Recognition of a snake cystatin by an antibody Fv

The surface this antibody covers on a cystatin from Colubroidea snakes brings together the proline-rich N-terminal segment, a stretch of beta sheet with its adjoining loop, and the aromatic C-terminal tail. It offers exposed backbone, nonpolar patches and charges of both signs.

Target sequence: TMPGELSPPEPATPEIQGLADQVKGALEEETNRRFATYEAISYRTQVVAGTNYFIKVQCGDWENDYVHLKIFQALPDQGGQAELSGFQLDKTKADPITYF

Starting Fv: VH: EVQLQQSGPELVQPGASVKISCKTSGYTFTEQYMHWVKQSHGKSLEWIGGIYAGTGETSYKQSFKDKATLTVDKSSSTAYMELNSLTSEDSAVYYCATMGLAYWGQGTLVTVSA VL: DILLTQSPAILSVSPGERVSFSCRASQSVLNDLHWFQQRINGSPRLLIEYASFLGSGIPSRFSGSGSGTDFTLTINSVESEDIADYYCQQDYDDSLTFGSGTKLEIK

Modelled complex:
Amino acid sequence: TMPGELSPPEPATPEIQGLADQVKGALEEETNRRFATYEAISYRTQVVAGTNYFIKVQCGDWENDYVHLKIFQALPDQGGQAELSGFQLDKTKADPITYF
Amino acid sequence: EVQLQQSGPELVQPGASVKISCKTSGYTFTEQYMHWVKQSHGKSLEWIGGIYAGTGETSYKQSFKDKATLTVDKSSSTAYMELNSLTSEDSAVYYCATMGLAYWGQGTLVTVSA
Amino acid sequence: DILLTQSPAILSVSPGERVSFSCRASQSVLNDLHWFQQRINGSPRLLIEYASFLGSGIPSRFSGSGSGTDFTLTINSVESEDIADYYCQQDYDDSLTFGSGTKLEIK
Repeated sequence: TMPGELSPPEPATPEIQGLADQVKGALEEETNRRFATYEAISYRTQVVAGTNYFIKVQCGDWENDYVHLKIFQALPDQGGQAELSGFQLDKTKADPITYF
Repeated sequence: EVQLQQSGPELVQPGASVKISCKTSGYTFTEQYMHWVKQSHGKSLEWIGGIYAGTGETSYKQSFKDKATLTVDKSSSTAYMELNSLTSEDSAVYYCATMGLAYWGQGTLVTVSA
Repeated sequence: DILLTQSPAILSVSPGERVSFSCRASQSVLNDLHWFQQRINGSPRLLIEYASFLGSGIPSRFSGSGSGTDFTLTINSVESEDIADYYCQQDYDDSLTFGSGTKLEIK
């Protein structure tokens, strides 16, 4: 891959769901929404001074019930806390994960 | 929206140098690499090199190491490429691109003529 | 450097036809192969990333397939706006090379 390029999209893993779970509270507070359904579907990564994770999360059964999260995580040995640094609401299943 | 705006066309004499700019907006400049690509008339594309805007760290294709110098100005979110010792073989359109090669500038025509 | 060989150099088809572009790498690039479109007087436009994923905003008539050394870009039903040069590009290794291109012409 080229430096600074997003990784190929991959199916979410339990570790990726864990990252999404860590920022759910911040997401709900910032959007004033409650997400009963909250399943990580796929993700891409970008190596920076740490790692940006771009995660597609399914939040319901309607066509536009997906969100894309941007989560920054400092170097792996600095703990498991993840920081929500951005998000995109009202995405569809087919919408590709892009830079934001 | 991501935008990469390149400086205008250059007509230069052999042996001269030229510095092309790529001014960016719509994203965090210091979190991305900027790449530069050459396209000679009617020919394919060649990667020249890249620079990480946050640190200024560069990498170059071997054939361009003595030809091109990449720099950035963080305060203006602008990347630069300087081409030295120009010859007719350097006549081409030069592009900047970022987020890998997902977003491109409009290109800068450099014409080297006697 | 990894050489990318595109064939044919020119494809000439009628509107509505299905067309396929071939790209062959001199050694395996796994899935680190991408496709670009360049219309006359335009900048390259990312069409397909990682062999098969559509780039942002790319119409579904475009698709990509292949892995390793043999890759194909397909336009299911060619439209007049698809007149362009098409390039494959690998970034599997530090050489970061492009193919020589295939020109699509519409009859």

HC and LC mark residues of the antibody's heavy and light chains, and numbering is sequential along each chain. Nothing here has been tested at the bench: the structures and all effects on binding are a model's predictions. Each step alters the best design so far, called the reference, which at first is the starting Fv.

The first change is LC Y50->V in CDR-L2, where the tyrosine lies against target T1, S7 and P8 and hydrogen bonds to the backbone of target L6. The variant ranks far lower, and the model cannot place it reliably on the target. Valine probably lacks the reach to cover this segment, and its side chain cannot hydrogen bond.

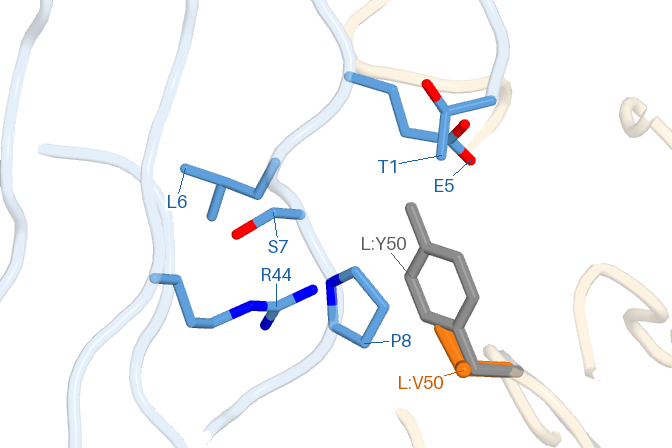
LC Y50->V near target T1, L6, S7 and P8, with the old side chain in gray, the new one in orange and target residues in blue. Throughout, dashed lines are the polar contacts of just the one model drawn; the text counts only contacts that most of the models share.

LC E49->Y replaces the neighboring framework glutamate, which forms a salt bridge with target R44. It is predicted to impair binding severely. No dependable arrangement emerges, but the likely cost is the charge pairing, which a neutral ring cannot supply.

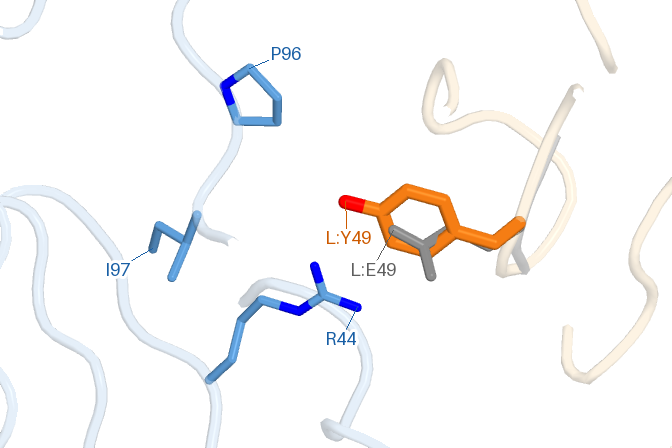
LC E49->Y beside target R44, P96 and I97.

In CDR-H3, HC M99->W alters a residue that rests against target Y99 and hydrogen bonds to it through its own backbone. The ranking is about the same, so the reference stays. Tryptophan touches target Q46, F54, Y99 and F100, but the hydrogen bond is gone. The wider contact may simply offset that loss.

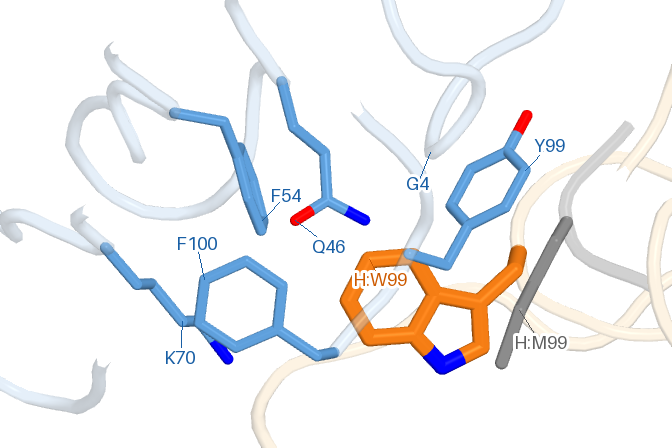
HC M99->W among target Q46, F54, Y99 and F100.

The next step combines HC Y33->N, LC Y50->Q and LC S56->Y. HC Y33 in CDR-H1 covers target P3 and G4, LC Y50 holds the same N-terminal segment, and LC S56 grazes target T98. Together they are predicted to be very harmful, leaving the complex uncertain. Losing two rings from that segment is a plausible cause, though no change is isolated.

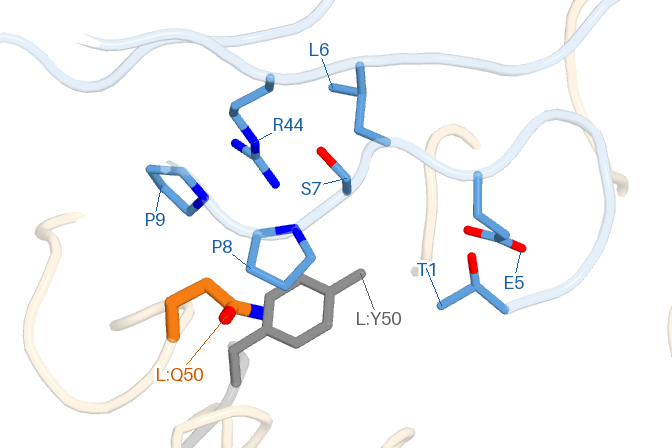
LC Y50->Q near target T1 and L6 through P9.

HC L101->F, LC Y50->V and LC F53->I also concern the N-terminal segment: the CDR-H3 leucine touches target M2, and the CDR-L2 rings meet target P8 and P9. This design falls far below the reference and has no trustworthy placement. LC Y50->V does comparable damage alone, so little can be learned about its companions.

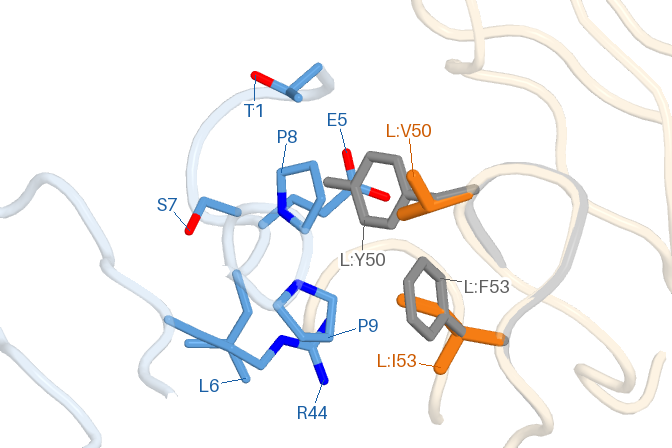
LC Y50->V and LC F53->I alongside target S7, P8 and P9.

HC M99->E, LC F53->E and LC L96->S replace side chains lying against target Y99, P9 and M2, respectively. A large loss of binding is predicted. The new contacts are unresolved, but polar groups probably pay heavily to shed water beside these largely nonpolar partners.

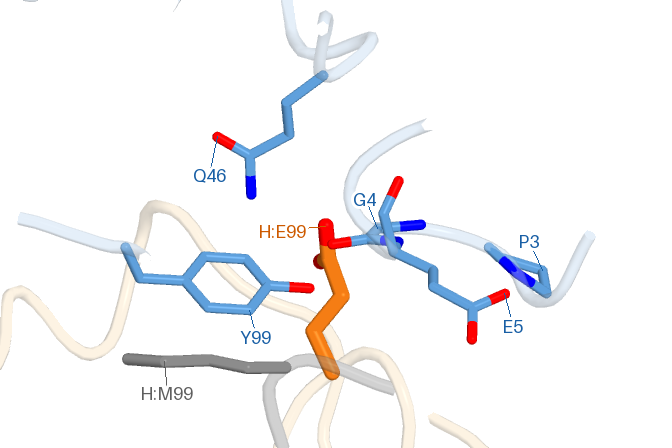
HC M99->E near target G4, E5, Q46 and Y99.

Next come HC E31->N, LC E49->P and LC D91->P. The glutamates pair with target K70 and R44, while the CDR-L3 aspartate touches target T1 and M2, shares a backbone hydrogen bond with T1, and sits near the like charge of target E5. The variant ranks far lower, with no settled geometry. Any relief of repulsion is presumably outweighed by lost salt bridges or by proline's constraints on the backbone.

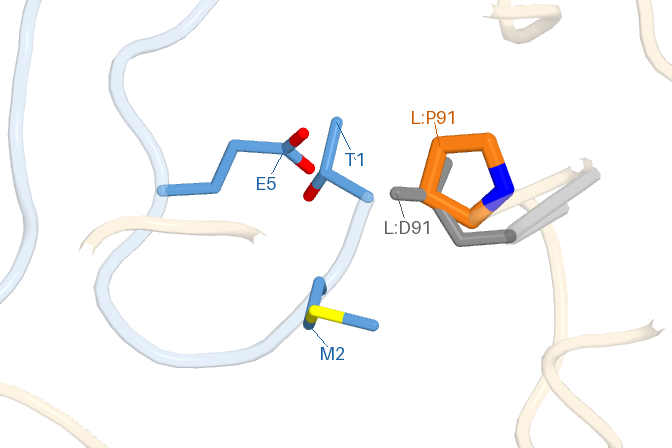
LC D91->P beside target T1, M2 and E5.

LC Y50->L puts a leucine where tyrosine spans target T1, S7 and P8. It is predicted to be strongly harmful, and the fit is again uncertain. Leucine is larger than valine, so nonpolar bulk by itself seems insufficient here.

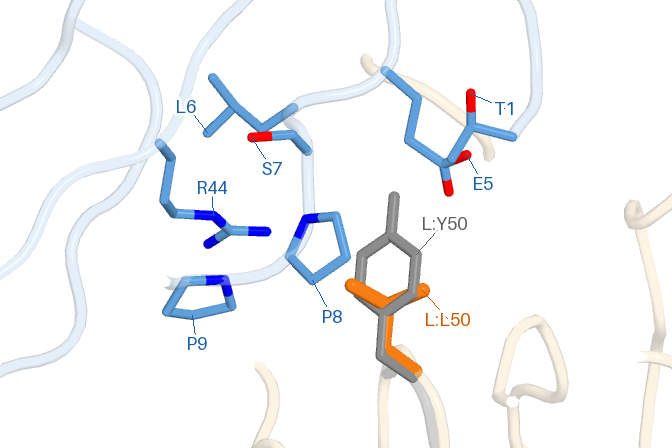
LC Y50->L facing target T1, L6, S7 and P8.

In CDR-L1, LC D32->R reverses the charge of a residue that hydrogen bonds to the backbone of target T1. The ranking drops steeply, and no reliable complex is found. A long cationic side chain may crowd the start of the target chain, and it cannot accept a hydrogen bond as aspartate does.

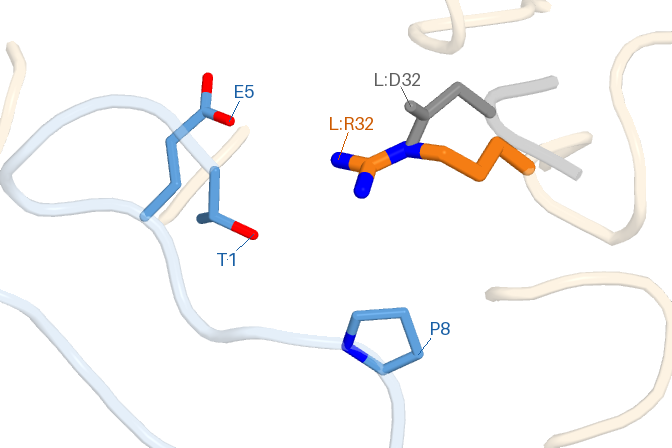
LC D32->R near target T1, E5 and P8.

HC G56->D adds a side chain at a CDR-H2 position with no lasting target contact. It is predicted to be harmless but no help, and is not kept. The aspartate also stays clear of the target. Contacts appear elsewhere, including HC Y52 with target V48 and a backbone hydrogen bond between HC G100 and target G4, yet the ranking does not reflect them.

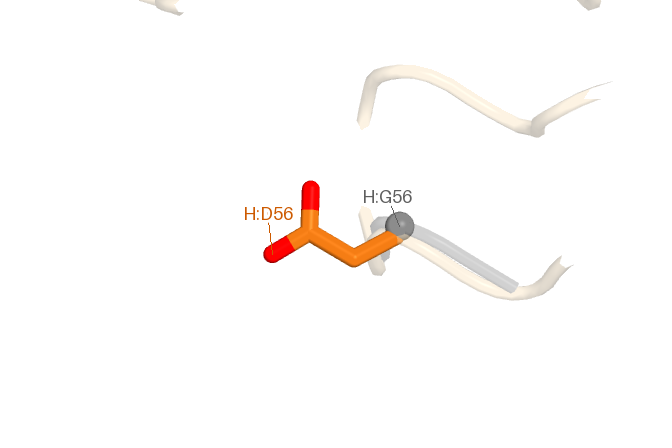
HC G56->D, with no target residue near enough to draw.

HC Y52->V, HC G100->W and LC Y50->Q are tried together. HC Y52 brushes target V48, HC G100 lies loosely among target M2, G4, E5 and Y99, and LC Y50 bonds to the backbone of target L6. The set ranks far lower and cannot be placed with confidence. Losing LC Y50 could suffice, although the tryptophan may also be too bulky.

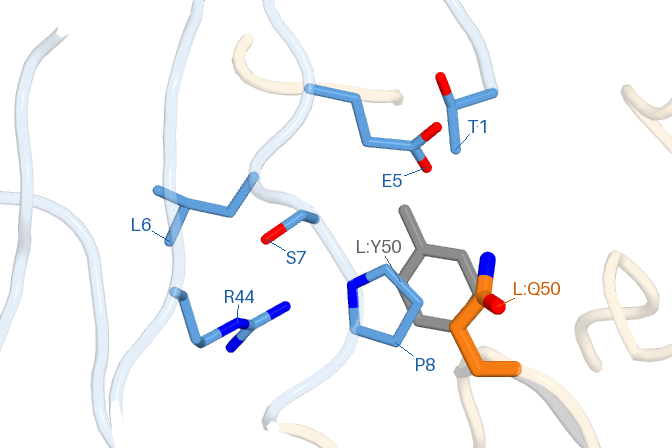
LC Y50->Q beside target L6, S7 and P8.

Another step joins HC M99->D and HC A102->F, at CDR-H3 positions in close and glancing contact with target Y99, respectively, to LC Y50->I over the N-terminal segment. Predicted binding suffers greatly. Without a credible structure the causes cannot be separated, but the result fits the other replacements of LC Y50.

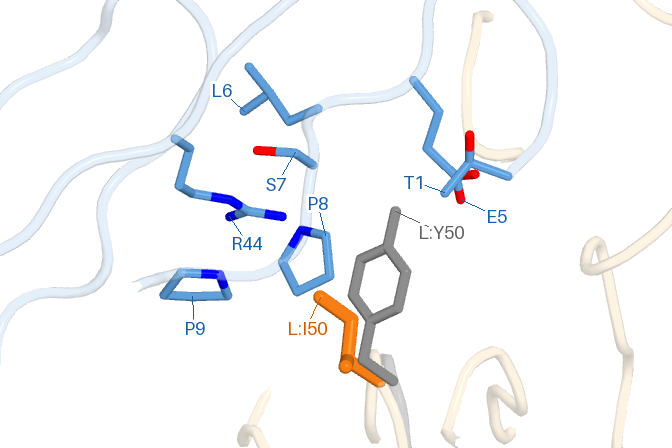
LC Y50->I near target T1, S7, P8 and P9.

LC Y50->E exchanges the ring lying on target S7 and P8 for a carboxylate in the vicinity of target R44. It ranks far lower, with its contacts undetermined. Since neither aliphatic nor acidic side chains substitute, the position probably needs tyrosine's broad ring, its hydroxyl, or both.

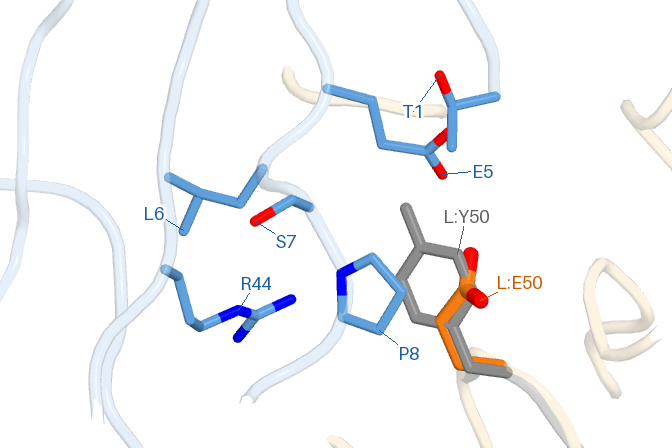
LC Y50->E near target E5, L6, P8 and R44.

HC G100->N places a small amide in CDR-H3, where glycine only skims target M2, G4, E5 and Y99. The change is predicted to improve binding, and this design becomes the reference. Asparagine fits against target E5 and L6 and hydrogen bonds to the L6 backbone. The Fv shifts: HC E31 gains a backbone hydrogen bond to target Q46 and contact with V48, HC Y33 moves from target P3 and G4 to M2, and HC H35 leaves target M2. The amide likely fills spare room while satisfying exposed backbone, though the shift may contribute.

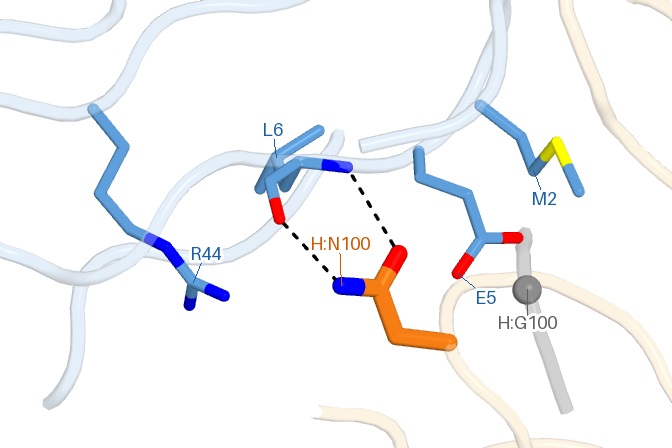
HC G100->N among target M2, E5, L6 and R44.

HC Q32->I alters a CDR-H1 glutamine that, in this reference, makes only faint contact with target G4, Q46 and Y99. The variant ranks higher and is carried forward. Isoleucine itself merely grazes target G4, but HC Y27 now meets target Y99, the HC T28 backbone hydrogen bonds to that tyrosine, and HC E31 bonds to target N52. The benefit appears indirect, perhaps through a better seating of the loop.

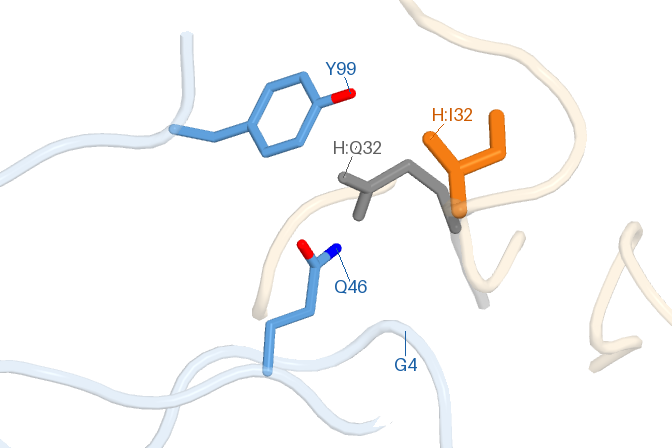
HC Q32->I near target G4, Q46 and Y99.

HC Y27->R and HC M99->I replace residues resting on target Y99, and come with LC Y92->K at a CDR-L3 position lacking steady contact. The combination is predicted to be helpful and becomes the reference. Arginine lies along target Y99 and F100, isoleucine retains contact with Y99, and lysine finds no stable partner. HC V2 reaches target Y99 and HC H35 reaches target E5, while the HC T28 hydrogen bond is lost. Fuller coverage of the aromatic tail may explain the gain, but no single change can claim it.

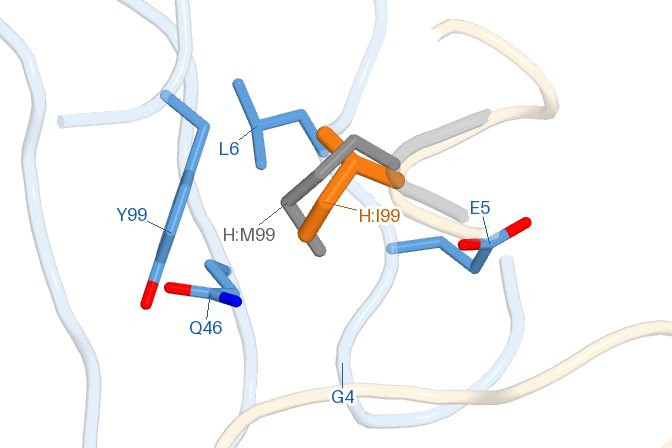
HC M99->I beside target G4, E5, Q46 and Y99.

HC E31->W, HC Y33->W and LC L54->V follow. HC E31 pairs with target K70, touches V48 and hydrogen bonds to Q46, N52 and Y99; HC Y33 covers target M2, G4 and E5; LC L54 brushes target P96. The design ranks lower, and the reference stands. HC W31 touches target V48 and A49 without the polar bonds, HC W33 meets target M2, P3 and E5, and LC V54 remains peripheral. HC R27 also loses the aromatic tail, and HC Y52 loses target G4. The missing glutamate network is a likely cause, though it is not tested alone.

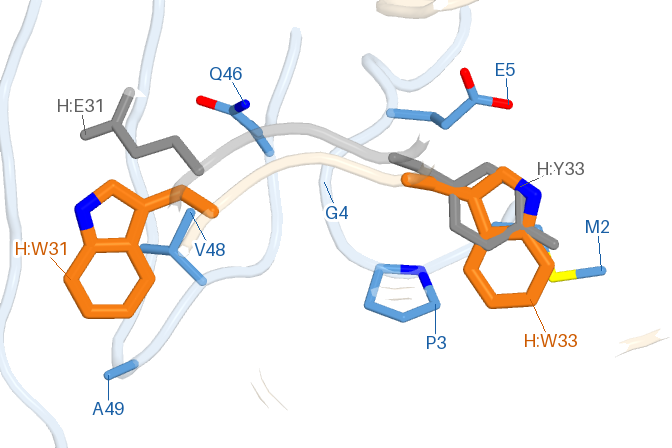
HC E31->W and HC Y33->W near target M2, P3, E5, V48 and A49.

The best design overall carries HC Y27->R, HC Q32->I, HC M99->I, HC G100->N and LC Y92->K. It ranks far higher than the start, and its interface is modelled with confidence.

Final Fv: VH: EVQLQQSGPELVQPGASVKISCKTSGRTFTEIYMHWVKQSHGKSLEWIGGIYAGTGETSYKQSFKDKATLTVDKSSSTAYMELNSLTSEDSAVYYCATINLAYWGQGTLVTVSA VL: DILLTQSPAILSVSPGERVSFSCRASQSVLNDLHWFQQRINGSPRLLIEYASFLGSGIPSRFSGSGSGTDFTLTINSVESEDIADYYCQQDKDDSLTFGSGTKLEIK

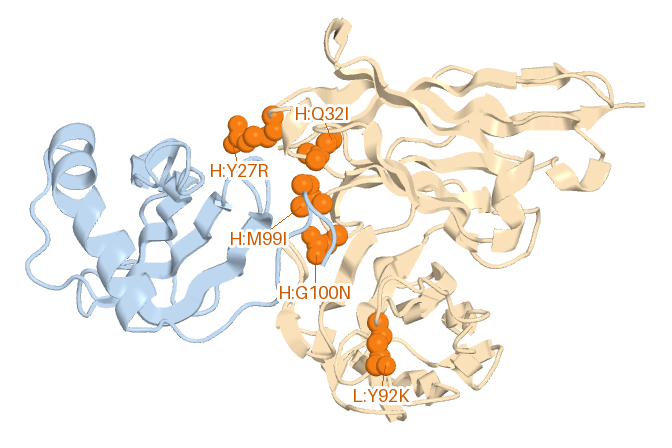
The whole final complex, with the target in pale blue, the Fv in pale orange and the side chains that differ from the start as orange spheres.

The predictions favor a binder that lines the target's N-terminal segment with aromatic rings: HC Y33 and HC Y52 over target M2 to E5, LC Y50 on target P8, and LC F53 on target P9. A small amide at HC 100 suits the backbone of target L6. Acidic side chains at HC 31 and LC 49 answer target K70 and R44, while HC V2, HC R27 and HC I99 offer aliphatic surface to target Y99. Isoleucine at HC 32 seems to support the contacts of its neighbors.

The clearest changes to avoid, judged on the starting Fv, are replacing LC Y50, trading the acid at LC 49 for a ring, and reversing the charge at LC 32. Combinations that put polar groups against nonpolar patches or remove HC E31 also fare poorly, and a larger side chain that touches more of the target does not necessarily improve predicted binding.